# Fitting a nanobody to a helical face of a DUF305 protein

The site on this DUF305 domain-containing protein from Solimonas poses a problem of mixed chemistry. Its helices present glutamines, a glutamate and a lysine beside leucines, valines and an isoleucine. A binder must cover nonpolar carbon while leaving the neighbouring polar groups a partner or access to water. All structures and binding effects described here are computed, and none is measured.

Target sequence: MKRISMLLAATLCAFGAFAADPLAQAPDQEFFDKAAVAGMFEVQSSEIALQLGSDPAIKSFAQMMVTDHSAANAKLKSLALAKGVMLPTGLDKDHQAKLEKLKAAKPGKEFDETYADLMEDGHDDAVQLFEKASKKAKDKDVQKLAAETLPTLKHHSEKAEKLDKKRVAP

Starting nanobody (VHH, 115 residues): QVQLQESGGGLVQPGGSLRLSCAASGSVSGILQMGWYRQPPGKQREWVATIFISGNLIYADSVKGRFAISRDNAKNTVYLQMNDLKPEDTAVYYCNALTKDDESWGQGTQVTVSS

Co-folded model of the target and the binder:
Amino acid sequence: MKRISMLLAATLCAFGAFAADPLAQAPDQEFFDKAAVAGMFEVQSSEIALQLGSDPAIKSFAQMMVTDHSAANAKLKSLALAKGVMLPTGLDKDHQAKLEKLKAAKPGKEFDETYADLMEDGHDDAVQLFEKASKKAKDKDVQKLAAETLPTLKHHSEKAEKLDKKRVAP
Amino acid sequence: QVQLQESGGGLVQPGGSLRLSCAASGSVSGILQMGWYRQPPGKQREWVATIFISGNLIYADSVKGRFAISRDNAKNTVYLQMNDLKPEDTAVYYCNALTKDDESWGQGTQVTVSS
């Protein structure tokens, strides 16, 4: 009757296989994924605008984006680390395509309008994402992070709207 | 304040290569981007390449595929590898660094591409 002890060792291996830990998503994983990708895009697109932007208002906005989103990205990374959540390390296909579109825009009005459109759309999406997380995230620390970040995102969204190509053109 | 020192300029034949270096010192922790500009004889200074703190890279169209910007963070140094050099690449090359509050320039290094 010694197979029972050997079966317990085998069930240890079976528990490892059944744990589904590789398949289980951390609480709020979708928020972390979307916030991390959006934050990287905001920084990278705004870095390009610092160099290639023409209108002083575009460059001023881009400076604010690099500063504020780098700080926000660091906070998100710290929270993810504390929760054992893996973050994406690069842009997804859709954000990479937007970045390439921006890099390809003709310097001057075309570049500035492309950047402003991307910032308005990105911040509209970010406000919605963080607003939902501030109320409905499963983790209370995620709710707190989202609530604390939301005023900054709303401020950015208002400034991005003012940069819209209709207002840059006059 | 950030101080910048370029090196690596010189005389090279068409099709040749050079590697420029730019060492940053002083208040380097505030640097958001570093880049290269050049001033051809009798022309305005023009942008060449930029490396951002994120590692993102951008190039002027005239140098894409021939020039490569890179960074060594341990040395606070940025490089410009210039390959397949052409007579129109002849210029004084300037290193630039941007912080939140100001912009710093090196003294420049001469690159001459001559047959």

Numbering is sequential along each chain and follows no antibody scheme. In the starting model, the binder's Gln33, Tyr37 and Thr50 hydrogen-bond to target Gln51, while its Trp47 and Ile58 cover target Gln51 and Leu52. Binder Phe52 and Ser54 meet target Glu47, and binder Asn56 reaches target Gln44 and Lys103.

Every change is to the binder. Each design is built on and compared with the baseline, the best sequence so far.

## Design 1: Thr50 to His

Thr50, in CDR2, hydrogen-bonds to target Gln51. With His there, the design ranks worse, and its placement on the target is uncertain. An imidazole can also hydrogen-bond, but it is larger than threonine's side chain and probably fits poorly among the residues gathered around that glutamine.

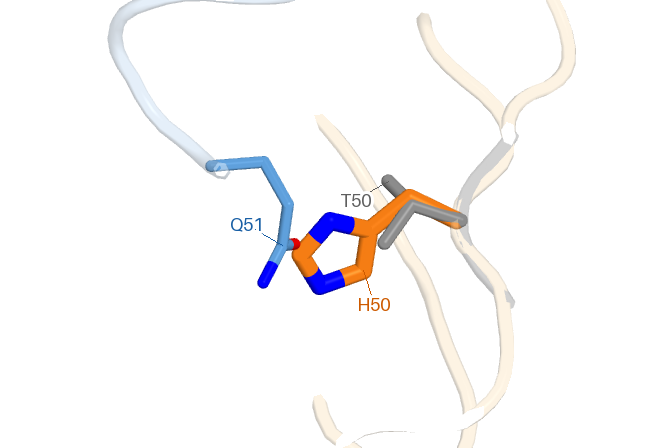
Thr50 to His near target Gln51, overlaid on the baseline pose, with the old side chain gray, the new one orange and target residues blue. Only one of the repeated predictions is pictured each time, with dashes for its possible hydrogen bonds; the text follows the consensus of the predictions, so the two can differ.

## Design 2: Asn56 to Trp

Asn56, also in CDR2, hydrogen-bonds to the backbone of target Gln44 and to target Lys103. The predicted effect of Trp is negative. No dependable binding geometry emerges, perhaps because the rigid indole is too bulky for the space beside the helix.

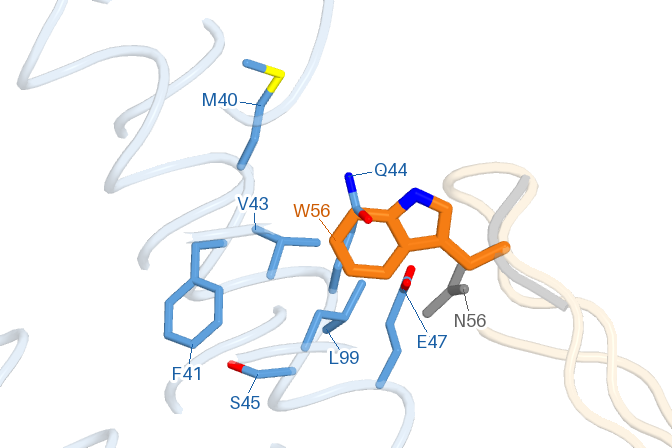
Asn56 to Trp overlaid on the baseline pose, with target residues including Val43, Gln44, Glu47 and Leu99.

## Design 3: Ile53 to Asp

Ile53 of CDR2 only grazes target Glu47. Replacing it with Asp brings a predicted loss and leaves the pose in doubt. The likely cause is electrostatic, since the change puts one carboxylate near another.

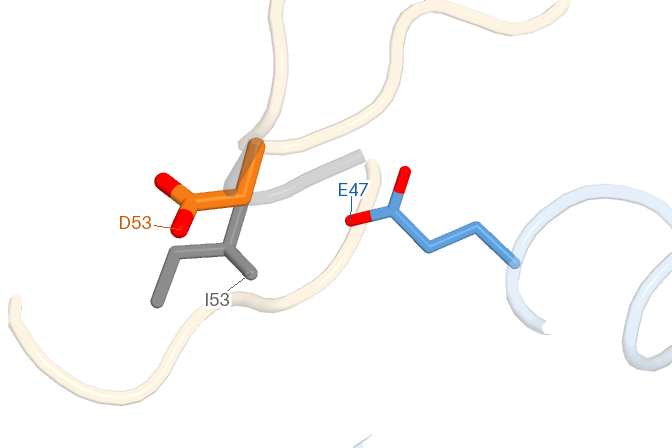
Ile53 to Asp beside target Glu47.

## Design 4: Phe52 to Tyr

The ring of Phe52, in CDR2, rests against target Glu47. The Tyr version is inferior by the score, and the model cannot place it reliably. Only a hydroxyl is added, so the ring's tip may lack room or a partner for a polar group.

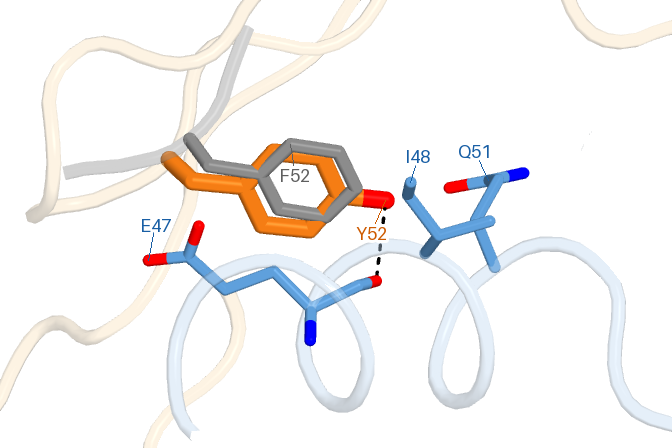
Phe52 to Tyr with target Glu47, Ile48 and Gln51.

## Design 5: Asn56 to Leu

The baseline still has Asn56, with its hydrogen bonds to target Lys103 and the Gln44 backbone. Leu gives a predicted gain and becomes part of the baseline.

The hydrogen bonds give way to packing against target Gln44 and Ile48. Exposed hydrogen bonds compete with water and often contribute little, so covering nonpolar surface may be worth more here. Leu is close to Asn in size, which could explain why it fits where Trp does not.

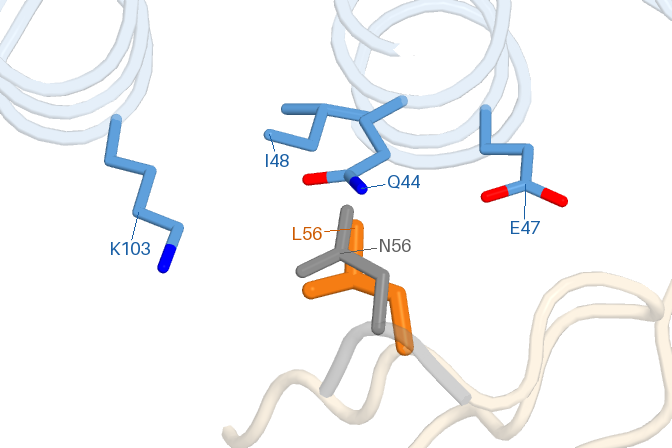
Asn56 to Leu with target Gln44, Glu47, Ile48 and Lys103.

## Design 6: Phe52 to Trp and Ile58 to Val

In the new baseline, Phe52 lies against target Glu47 and Gln51, and Ile58, also in CDR2, against target Gln51 and Leu52. Together the changes rank far worse, with no settled pose. A larger ring could crowd the helix and a shorter branch could leave a gap, but this design cannot separate the two.

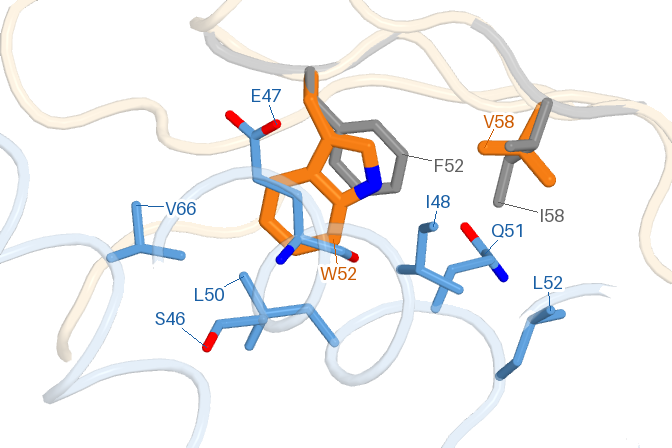
Phe52 to Trp and Ile58 to Val overlaid on the baseline pose, with target residues including Glu47, Ile48, Gln51 and Leu52.

## Design 7: Leu98 to Tyr

Leu98, in CDR3, has no persistent contact with the target. Tyr produces a large predicted loss, and the complex is no longer modelled with confidence. Direct contacts do not explain this, though the larger ring might disturb neighbouring binder residues.

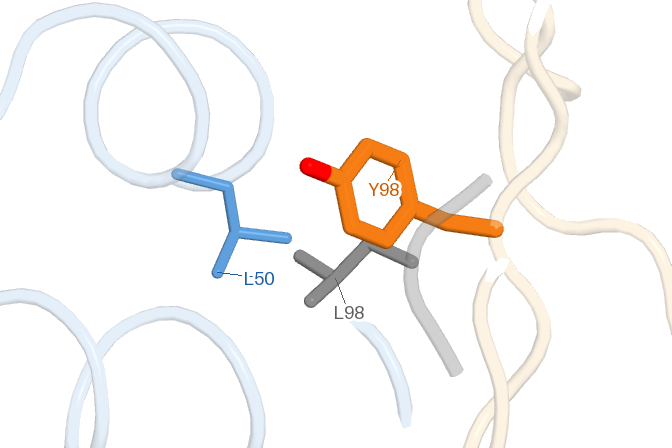
Leu98 to Tyr near target Leu50.

## Design 8: Leu32 to Arg

Leu32, in CDR1, leans on target Gln63. The Arg design ranks worse and has no well-defined position on the target. A compact nonpolar side chain probably suits this spot better than a long, charged one that is costly to remove from water.

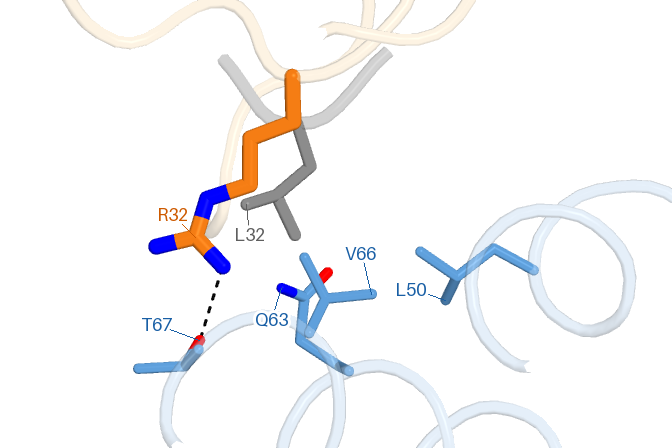
Leu32 to Arg with target Leu50, Gln63, Val66 and Thr67.

## Design 9: Ser54 to Gln

Ser54, in CDR2, hydrogen-bonds to target Glu47 through both its backbone and its side chain. For Gln, the predicted effect is strongly negative, and the pose becomes unreliable. Serine holds its hydroxyl close to the main chain, letting both donors meet the same glutamate. A longer side chain probably cannot reproduce that arrangement.

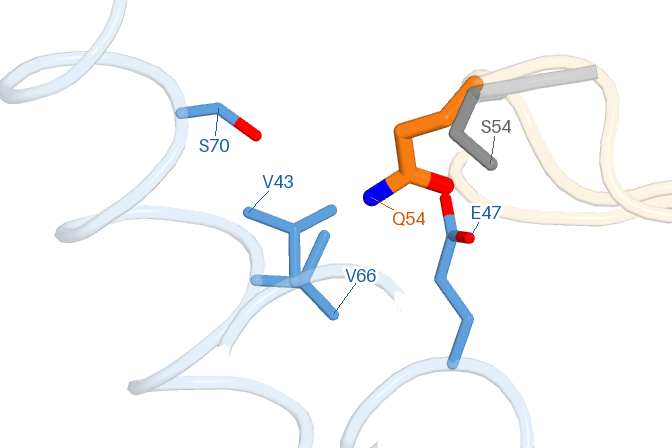
Ser54 to Gln overlaid on the baseline pose, with target Val43, Glu47, Val66 and Ser70.

## Design 10: Gln33 to Glu and Ile58 to Gly

Gln33, in CDR1, hydrogen-bonds to target Gln51, while Ile58 covers target Gln51 and Leu52. This pair is far inferior by the score and yields no trustworthy complex. Glu brings a charge into the interface and Gly removes a packing side chain entirely. Either or both could be responsible.

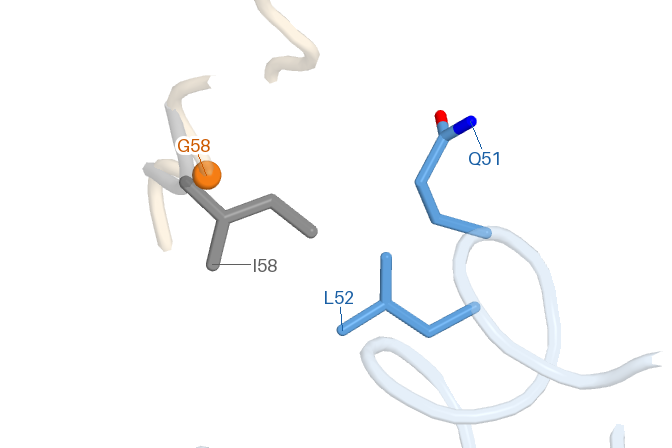
Ile58 to Gly overlaid on the baseline pose, with target Gln51 and Leu52.

## Design 11: Gln33 to His and Phe52 to Tyr

Both old residues meet target Gln51: Gln33 by a hydrogen bond, and Phe52 by packing that extends to target Glu47. The result is a large predicted loss, with the binding mode unresolved. Tyr52 alone ranks worse in design 4 and may contribute again, but the share due to His33 is unknown.

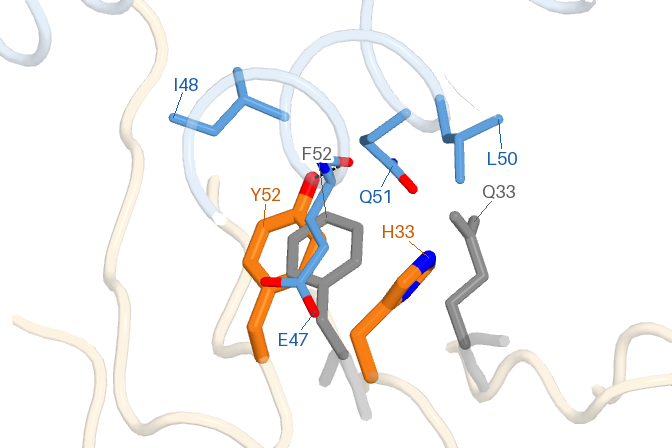
Gln33 to His and Phe52 to Tyr with target Glu47, Ile48, Leu50 and Gln51.

## Design 12: Ile53 to Ala

Ile53 now brushes target Glu47 and Val66. The Ala design is superior by the score and takes over as the baseline.

Ala53 keeps just a faint contact with Glu47, so new contacts do not account for the gain. A small, neutral residue may let the loop settle more easily, without the repulsion suspected for Asp.

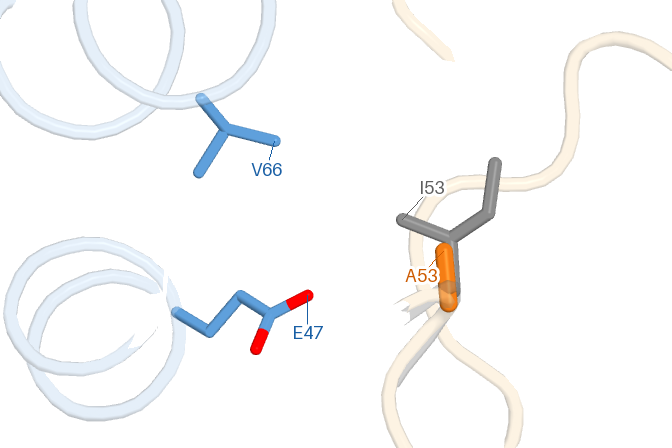
Ile53 to Ala with target Glu47 and Val66.

## Design 13: Gln33 to Tyr and Asp102 to Glu

Gln33 still hydrogen-bonds to target Gln51, and Asp102, in CDR3, makes no lasting target contact. The predicted effect is strongly positive, and both changes enter the baseline.

Tyr33 lies against target Leu50 and Gln51, and binder Leu32 gains a contact with that same leucine. Glu102 stays clear of the target. Better burial of target Leu50 is a plausible reason, since a tyrosine ring offers more nonpolar surface than the Gln, Glu or His seen earlier. Neither change is tested alone, however, so the gain belongs to the pair.

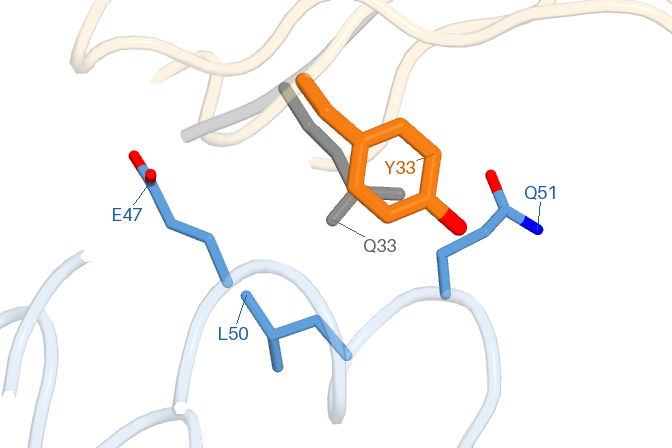
Gln33 to Tyr with target Glu47, Leu50 and Gln51.

## Design 14: Ile58 to Val

Ile58 continues to cover target Gln51 and Leu52. Val, this time on its own, ranks far worse. It makes only glancing contact with target Gln51 and Lys103, and the packing against Leu52 disappears. Isoleucine's extra carbon appears to provide necessary reach, so shortening this position may also contribute to the losses in designs 6 and 10.

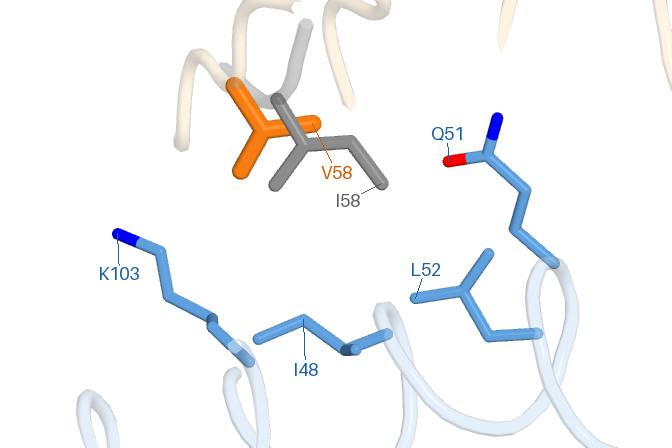
Ile58 to Val with target Ile48, Gln51, Leu52 and Lys103.

## Design 15: Phe52 to Lys

Phe52 now spans target Glu47, Ile48 and Gln51. A large predicted loss follows the change to Lys, and the model finds no convincing placement. Although lysine could in principle pair with the glutamate, it lacks a broad, flat face. Taken with the Tyr results, this suggests that the position calls for a nonpolar ring of phenylalanine's size.

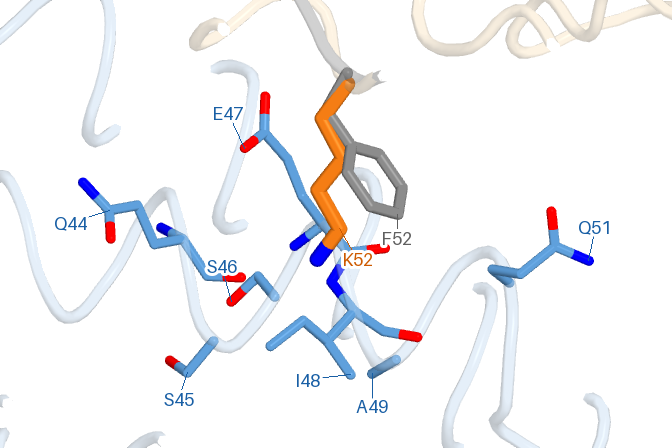
Phe52 to Lys overlaid on the baseline pose, with target residues including Gln44, Glu47, Ile48 and Gln51.

## Design 16: Leu98 to Tyr

In the current baseline, Leu98 lightly touches target Leu50. The Tyr design is far inferior by the score, as in design 7.

Tyr98 has the same marginal contact, but other contacts vanish. Binder Tyr37 loses its hydrogen bond to target Gln51, and binder Ile58 no longer covers target Gln51 or Leu52. The added bulk seems to shift how the nanobody sits, costing contacts well beyond the changed residue.

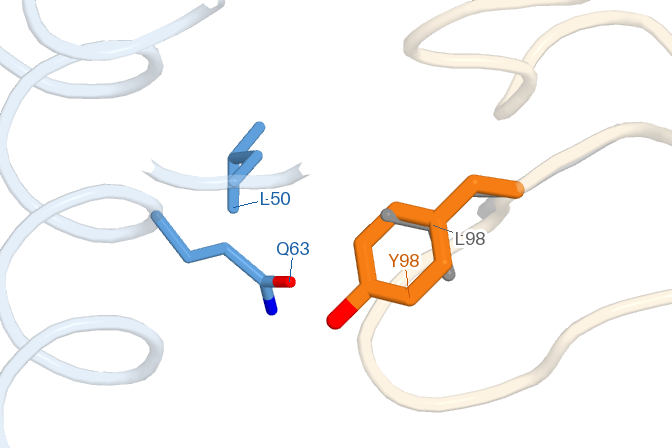
Leu98 to Tyr with target Leu50 and Gln63.

## Design 17: Ser54 to Asn

Ser54 retains its backbone and side-chain hydrogen bonds to target Glu47. With Asn, the design ranks far worse and its pose is uncertain. Asn is shorter than Gln yet also loses heavily, which suggests that serine's small size and hydroxyl placement matter more than polarity alone.

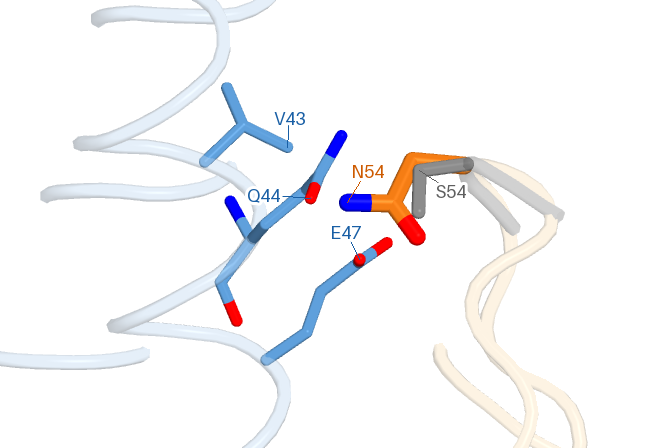
Ser54 to Asn overlaid on the baseline pose, with target Val43, Gln44 and Glu47.

## The resulting nanobody

Design 13 is the best overall. It carries Gln33 to Tyr, Ile53 to Ala, Asn56 to Leu and Asp102 to Glu, ranks far better than the start, and has a confidently predicted interface.

Final sequence: QVQLQESGGGLVQPGGSLRLSCAASGSVSGILYMGWYRQPPGKQREWVATIFASGLLIYADSVKGRFAISRDNAKNTVYLQMNDLKPEDTAVYYCNALTKDEESWGQGTQVTVSS

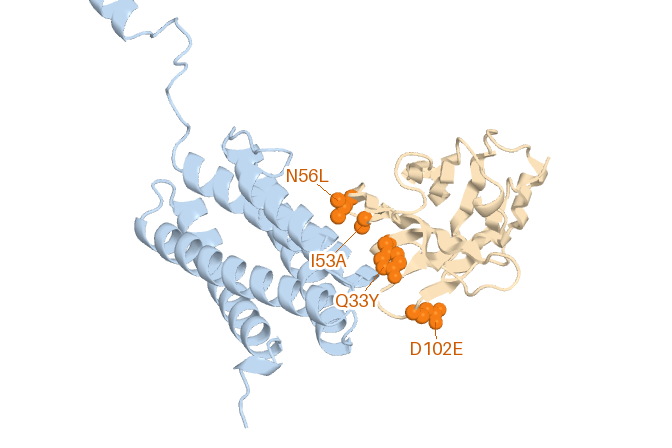
The whole final complex, with the target pale blue, the binder pale orange and the side chains that differ from the start as orange spheres.

## What this target wants from a binder

The predictions favor a few short, well-placed hydrogen bonds surrounded by close nonpolar packing. Target Gln51 is the centre, bonded to binder Tyr37 and Thr50 and enclosed by binder Tyr33, Trp47, Phe52 and Ile58. The framework residues Tyr37 and Trp47 are never varied, so their importance is inferred from contacts alone. Target Glu47 is best met by the small hydroxyl and backbone of binder Ser54, with the Phe52 ring alongside.

Around this centre, the models prefer nonpolar side chains of the proper size. Binder Leu56 covers target Gln44 and Ile48, and binder Ile58 reaches target Leu52. Binder Leu32 and Tyr33 share target Leu50, although Tyr33 is supported only in combination with Glu102. Binder position 53 does best small and neutral.

The changes to avoid in the binder, by these predictions, are added bulk at 50, 54 and 98, a ring as large as Trp at 56, and a shorter side chain at 58. Polar replacements for Phe52, Arg at 32 and an acid at 53 near the target's glutamate are also disfavored.